# A minibinder against a Treponema DnaK suppressor protein

The site on this DnaK suppressor protein, from an unclassified Treponema, posed a problem of mixed chemistry. Glutamates and arginines lay among leucines, isoleucines, prolines and a tyrosine, so a binder had to cover nonpolar surface while accommodating charges of both signs. All structures and binding effects described here were computed, and none was measured in a laboratory.

Target sequence: MTQEFIKEMEALLHEQKKTILESLASQSDEMRDLVKSVESGDEADVAADAIDRTLLTSLGSQDANRLKLIQNTFERISQGKYGYCVACGKEIPEERLRALPYALMCINCASAEERRNR

Starting binder, 63 residues: SPEAREKIRAIADGLMEAVHEGFSLLAMERLEYLMDRYRDDPEMMRGLREVRRRVEAEIRRLQ

Modelled complex:
């Protein structure tokens, strides 16, 4: 996994986080102030692990889940584990990650996990 | 080409997974990005247009 690809994916994840936060900020002045405080505190960190609990409770469940997935992915980048399947350890294809930036599993392992849960 | 087919499969599986997890807006945004990324590659664009039809049909099915 090249550093250029990792930087591309990191930038994408920051953009997705920004989109979620901008959507929340558009809802009210209160939410706008909350987003500003999170952004000023988090900008220096690669990992967005300091996401405000108040922010998470203010998001709908789908957006809260997306933000948690993004946060987990930043942690994996910092640990040097991004892009490797958590089940089998093989590299996840780059185009799969471009389609699903927070993917934790390769296609085969993700398919196997889906069948088991059905 | 085998490389293009492999990329299309990886993209399709990723986007469909996002749709099934309830992230249809994300899936459509990523698809638009990828179609722009490969806009000068006719083989990839043919595959991506098919992927778009599949993704849009699945989004409608789940509504």
């Amino acid at each position: 996994m090249t550093q250029e690809f990792i930087k591309e994916m990191e930038a994408l994840l920051h953009e997705q986080k920004k989109t979620i936060l901008e959507s929340l900020a558009s809802q009210s002045d209160e939410m706008r102030d909350l987003v500003k405080s999170v952004e000023s505190g988090d900008e220096a960190d690669v990992a967005a692990d300091a996401i405000d609990r108040t922010l998470l409770t203010s998001l709908g469940s789908q957006d809260a889940n997306r933000l948690k997935l993004i946060q987990n992915t930043f942690e994996r980048i910092s640990q040097g584990k991004y892009g490797y399947c958590v089940a089998c350890g093989k590299e996840i294809p780059e185009e799969r990650l471009r389609a699903l930036p927070y993917a934790l599993m390769c296609i085969n392992c993700a398919s196997a996990e889906e069948r088991r849960n059905r | 080409s085998p490389e293009a087919r492999e990329k299309i499969r990886a993209i399709a599986d990723g986007l469909m997974e996002a749709v099934h997890e309830g992230f249809s807006l994300l899936a459509m945004e990523r698809l638009e990005y990828l179609m722009d990324r490969y806009r000068d590659d006719p083989e990839m664009m043919r595959g991506l247009r098919e992927v778009r039809r599949r993704v849009e049909a699945e989004i409608r099915r789940l509504q």

The binder met the site with helix 1, helix 2 and the loop between them. Each variant carried one edit to the binder and was compared with the baseline, the best design up to that point.

## The charged stretch around target E95, R96 and R98

Under E17N, predicted binding to the target was worse. In helix 1, E17 had formed a salt bridge with target R96 and rested against target L100. Asparagine kept only the L100 contact, so either the lost pairing or the shorter reach may have been responsible.

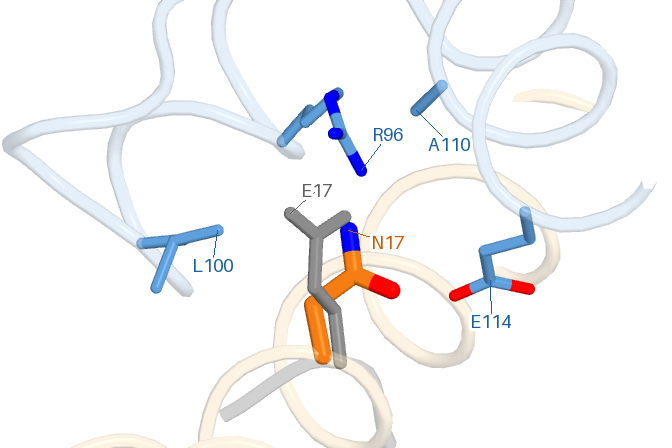
E17N with target R96, L100, A110 and E114, showing the old side chain in gray, the new one in orange and target residues in blue. Here and below, any dashes link polar atoms that lie close in one sampled model; the text counts only contacts that most of the models share.

Next, I11L was examined, and predicted binding was greatly diminished. I11, in helix 1, had leaned against target E95, whereas the leucine variant could not be placed reliably on the target. The two residues are isomers, which suggested that the position of the branch mattered.

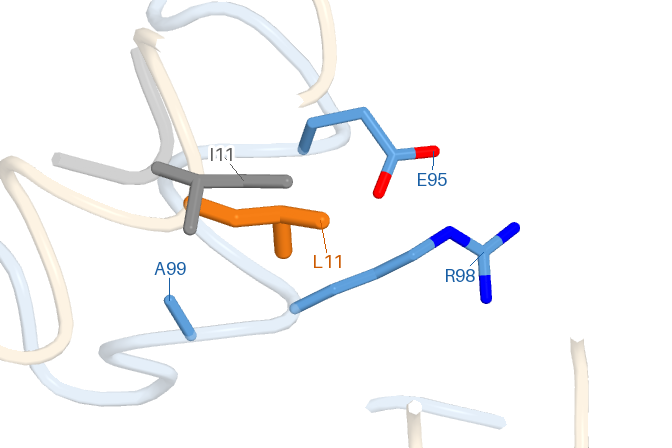
I11L with target E95, R98 and A99.

Modelled binding under R37Y was severely impaired. R37, in helix 2, had lain along target R98 despite their shared positive charge. Tyrosine only grazed R98, and binder Y38 lost its packing against target E95. Arginines can stack against each other, and that contact may have been worth more than relief from repulsion.

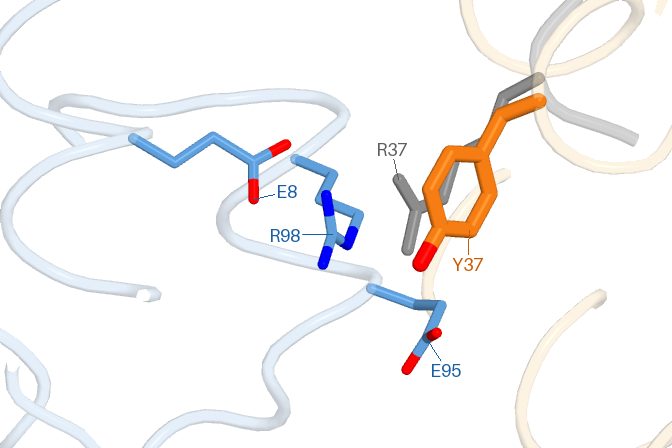
R37Y with target E8, E95 and R98.

According to the prediction, the A10R variant bound far worse than the baseline. The small A10 of helix 1 had sat against target E95 and R96, and with arginine no dependable binding arrangement emerged. A long cation may have crowded this spot or repelled R96.

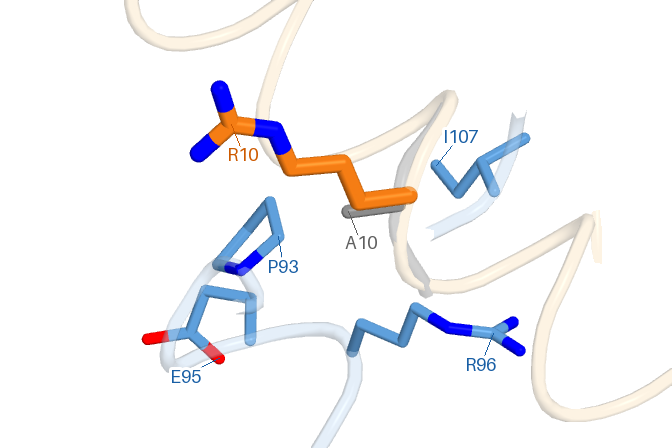
A10R laid onto the earlier design's pose, with target P93, E95, R96 and I107.

Binding was evaluated for I11K, which hurt it badly in the model. Lysine might have paired with target E95, the residue that I11 touched, but the binder's placement became uncertain. Taken with the leucine result, this pointed to a need for isoleucine's particular shape.

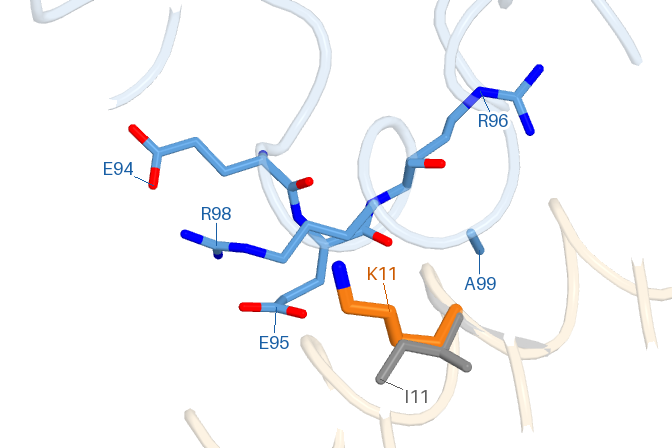
I11K laid onto the earlier design's pose, with target E94, E95, R96, R98 and A99.

## The surface from target R98 to I107

With L26N in place, the binder was expected to bind less well. L26, in helix 2, had rested on target Y102, while asparagine merely brushed target Q16. In the binder's loop, G22 lost its backbone hydrogen bond to target Q62, and F23 also left Q62. Leucine's nonpolar contact with the ring had probably helped seat the loop.

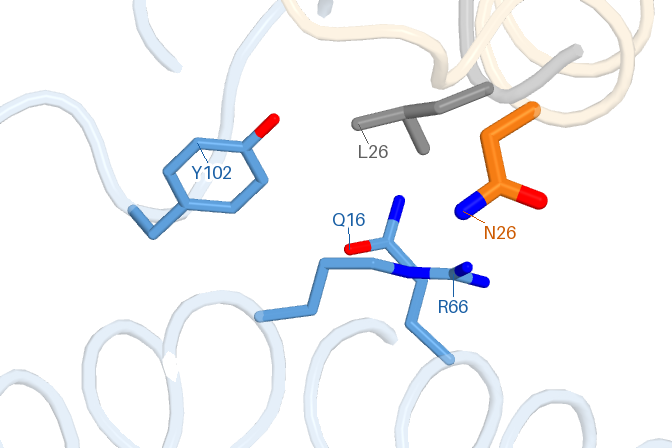
L26N with target Q16, R66 and Y102.

Under D13E, predicted binding was better, and this variant became the baseline. Both acids touched target I107 from helix 1, so the contacts did not explain the gain. Glutamate's extra methylene and greater helix propensity were possible contributors.

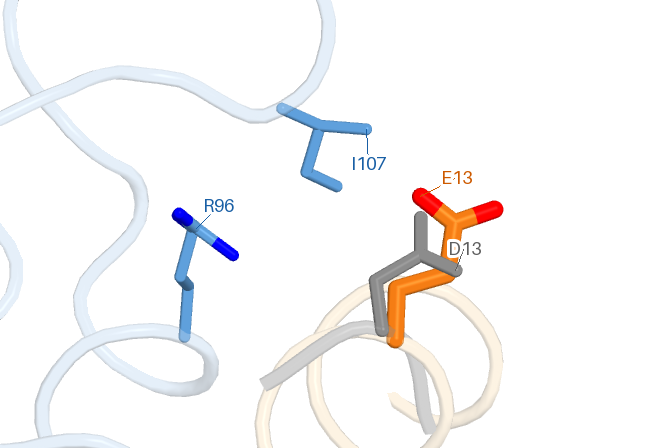
D13E with target R96 and I107.

When A18I was examined, computed binding was sharply diminished. A18, in helix 1, had made only glancing contact with target L100 and Y102, and the isoleucine variant found no convincing position on the target. The apparent gap may have had no room for a larger side chain.

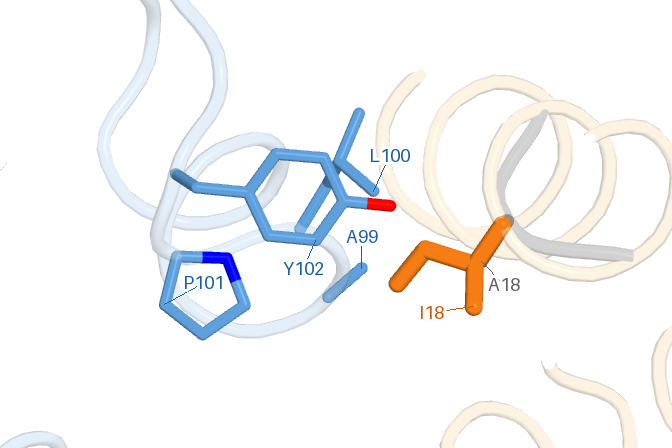
A18I laid onto the earlier design's pose, with target A99, L100, P101 and Y102.

Predicted binding under R30K was heavily impaired. From helix 2, R30 had touched target L12 and A99 and hydrogen-bonded to the backbone of target R98. Lysine kept the charge, yet left the binding geometry unresolved. Arginine's reach and its flat, hydrogen-bonding guanidinium group seemed to be what counted.

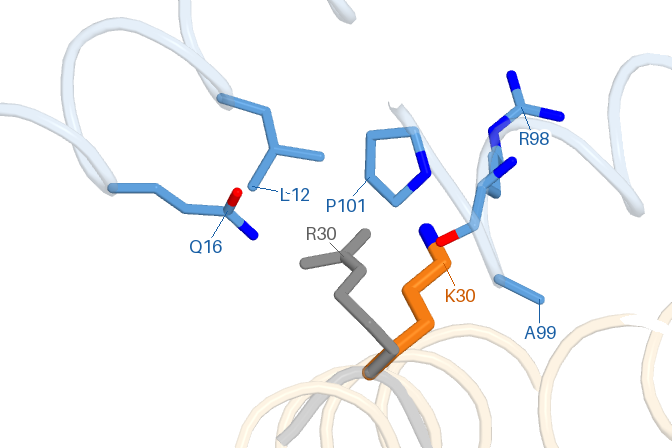
R30K laid onto the earlier design's pose, with target L12, Q16, R98, A99 and P101.

## The helix faces around target R96 and L100

The A10Y variant was predicted to bind worse than the baseline. Tyrosine kept alanine's contacts with target E95 and R96 and added target P93 and I107. Touching more surface brought no benefit, perhaps because the ring, like arginine, was too bulky to let helix 1 settle.

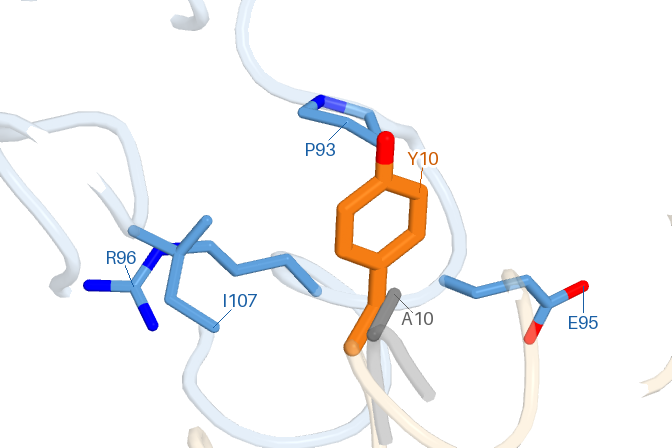
A10Y with target P93, E95, R96 and I107.

Evaluation of E17Y showed that it hurt predicted binding greatly. Where glutamate had paired with target R96 and touched target L100, tyrosine gave no trustworthy model of the complex. A rigid ring may have been a poor substitute for a flexible, charged chain.

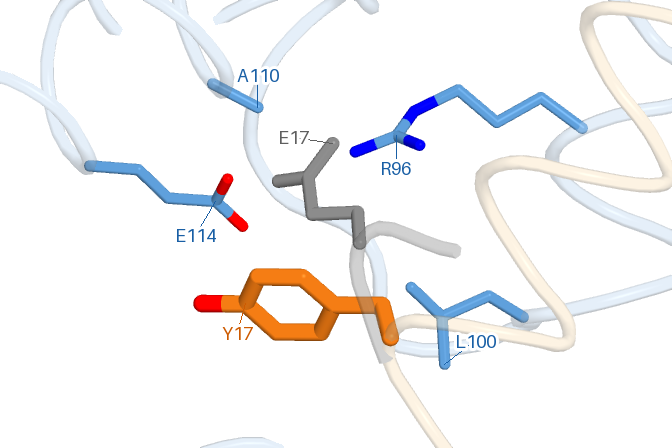
E17Y with target R96, L100, A110 and E114.

With R30D in place, the binder was expected to bind far more weakly, and no reliable pose was obtained. Aspartate presumably could neither reach target L12 and A99 nor donate arginine's hydrogen bond to the target R98 backbone.

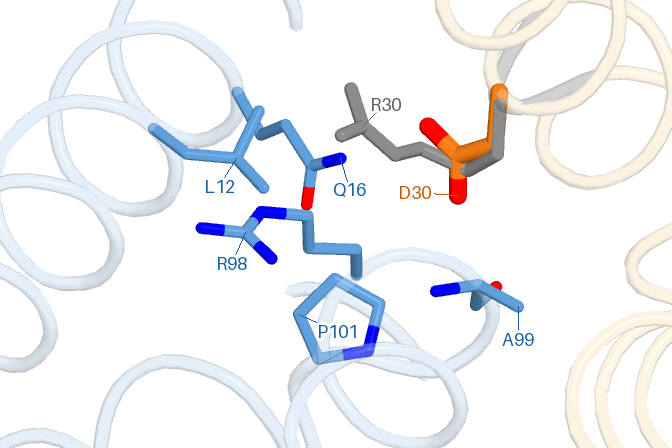
R30D laid onto the earlier design's pose, with target L12, Q16, R98, A99 and P101.

Under A18E, modelled binding was much worse. Alanine's light contact with target L100 and Y102 gave way to an uncertain placement of the binder. Since a charged and a nonpolar replacement had fared alike, size was the simplest explanation.

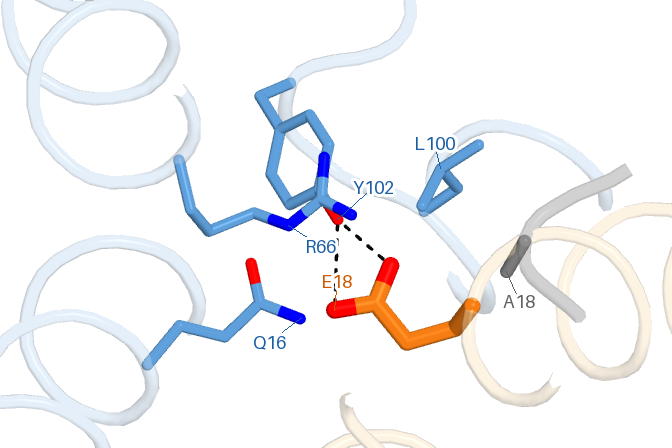
A18E with target Q16, R66, L100 and Y102.

A10N was then examined. Predicted binding was enhanced, and the edit joined D13E in the baseline. Asparagine kept the contact with target R96 and traded target E95 for P93. Elsewhere, binder F23 gained contact with target I20, and binder Y33 gained a hydrogen bond to target R98. A compact amide apparently fitted where arginine and tyrosine had not, perhaps adjusting how the whole binder sat.

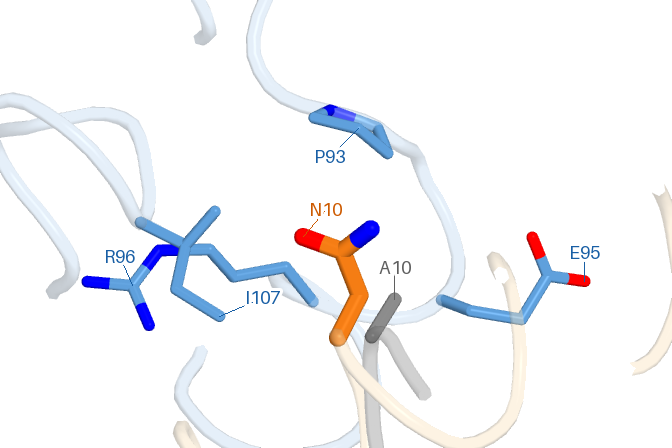
A10N with target P93, E95, R96 and I107.

Computed binding under E17K was improved, and this edit was also carried forward. Lysine kept the contact with target L100 but gave up the salt bridge to target R96. Binder N10 shifted from target P93 to I107, binder E21 gained target L69, and binder F23 gained target Q16, while binder L26 lost target T19 and I20.

The salt bridge was therefore dispensable in this background. Glutamate and lysine both offer a flexible, charged chain to lay against target L100, which asparagine and tyrosine do not. That was a possible common thread, although those two had been tested on earlier baselines.

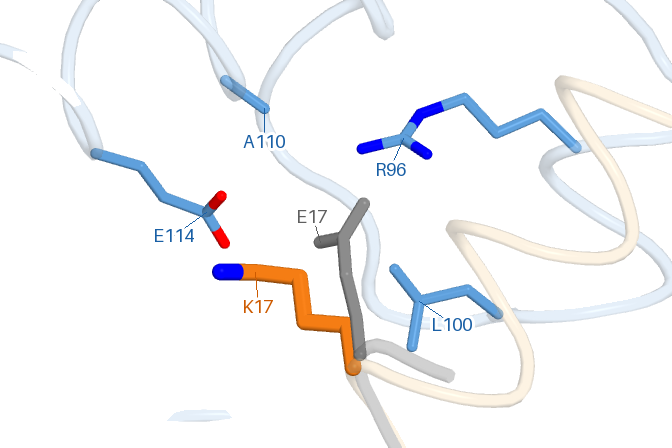
E17K with target R96, L100, A110 and E114.

## The helix flanks and the approach to the loop

According to the prediction, the K7R variant bound about as well as the baseline, which stayed unchanged. Both side chains lay against target E95 from early in helix 1, suggesting that either long cation could serve.

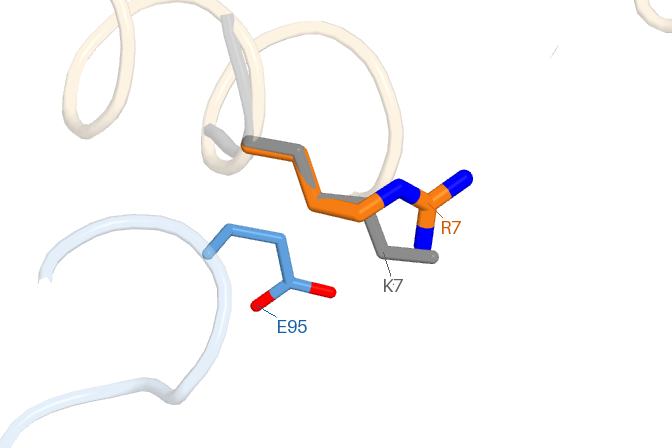
K7R with target E95.

Binding was evaluated for R30T, which hurt it severely in the prediction. In this baseline, R30 touched target L12, A99 and P101 and still bonded to the target R98 backbone, despite the nearby like charge. With threonine, the binder could not be positioned with confidence, again implying a need for arginine's length and head group.

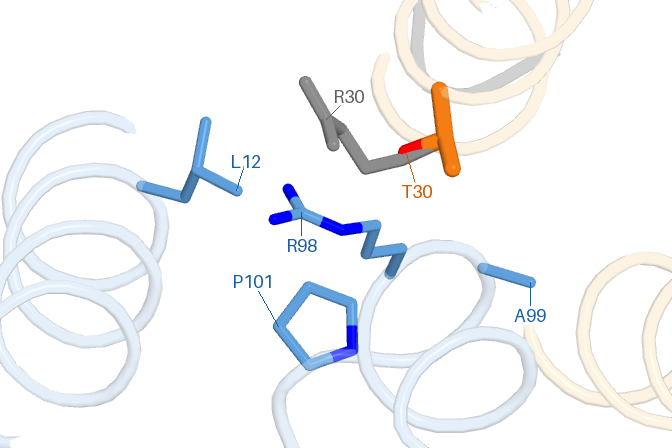
R30T laid onto the earlier design's pose, with target L12, R98, A99 and P101.

With Y33L in place, expected binding was about the same, and the edit was not kept. Y33, in helix 2, had touched and hydrogen-bonded to target R98, whereas leucine made no persistent contact. Binder L26 gained target L12 and lost P101, binder F23 lost target Q16, and binder R30 lost target A99. The tyrosine's interactions seemed to contribute little overall.

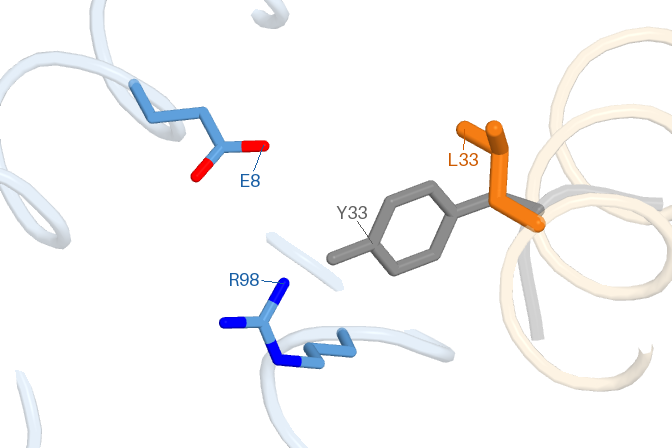
Y33L with target E8 and R98.

Under E21P, predicted binding was far worse. At the end of helix 1, E21 had touched target L69 and Y102 and hydrogen-bonded to Y102, while proline held no lasting contact. Binder F23 lost target Q16, I70 and Y102. Binder H20 gained packing and a hydrogen bond with target R66, and binder K17 came close to the like charge of target R96. Proline, which lacks a backbone NH, probably distorted the entry to the loop as well as removing glutamate's contacts.

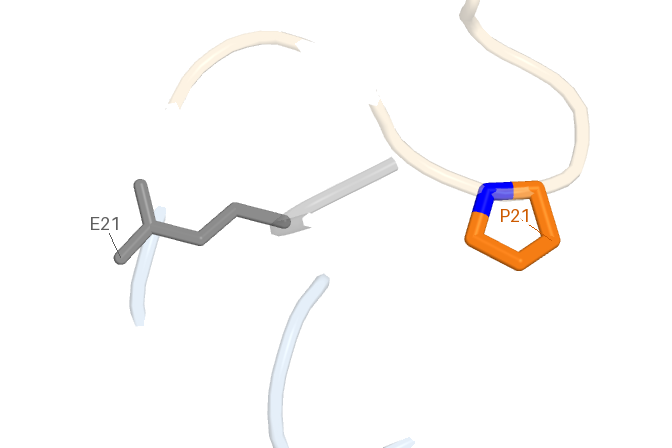
E21P with the old binder laid onto the new pose, and no target residue close enough to be drawn.

## What the target wants from a binder

The best design carried A10N+D13E+E17K. It was predicted to bind far better than the starting binder, with a confidently modelled interface.

Final binder: SPEAREKIRNIAEGLMKAVHEGFSLLAMERLEYLMDRYRDDPEMMRGLREVRRRVEAEIRRLQ

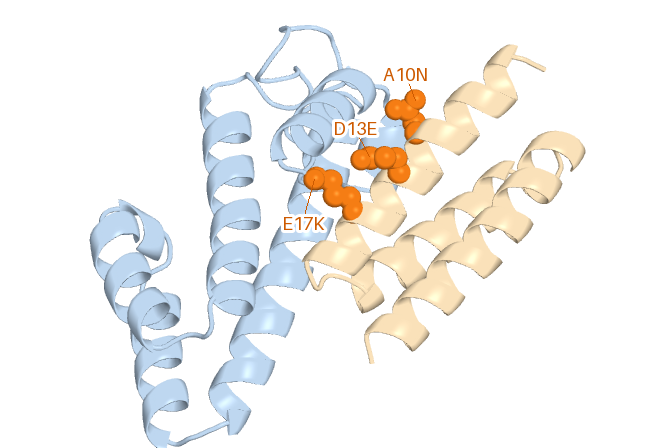
The whole final complex, with the target pale blue, the binder pale orange and side chains that differ from the start as orange spheres.

Along binder helix 1, the predictions favored isoleucine at 11 against target E95, a compact asparagine at 10 against target R96 and I107, and a small alanine at 18. They preferred glutamate at 13, which in the final model touched target I107 and formed a salt bridge with R96. Lysine did best at 17, over target L100, and either lysine or arginine suited position 7.

Around the binder's loop, they favored keeping E21 against target L69 and Y102, and a nonpolar leucine at 26, finally beside target Q16 and P101. Binder F23 lay among target Q16, I20, R66, I70 and Y102, although no edit tested it. In helix 2, they favored arginine at 30, bonded to the target R98 backbone, and at 37, alongside R98. Position 33 tolerated tyrosine or leucine.

The predictions argued against bulky residues at binder position 10, enlarging 18, asparagine or tyrosine at 17, asparagine at 26, tyrosine at 37 and proline at 21. Even conservative replacements of binder I11 and R30 were strongly disfavored, suggesting that shape and hydrogen-bond geometry mattered more at this site than simple charge matching.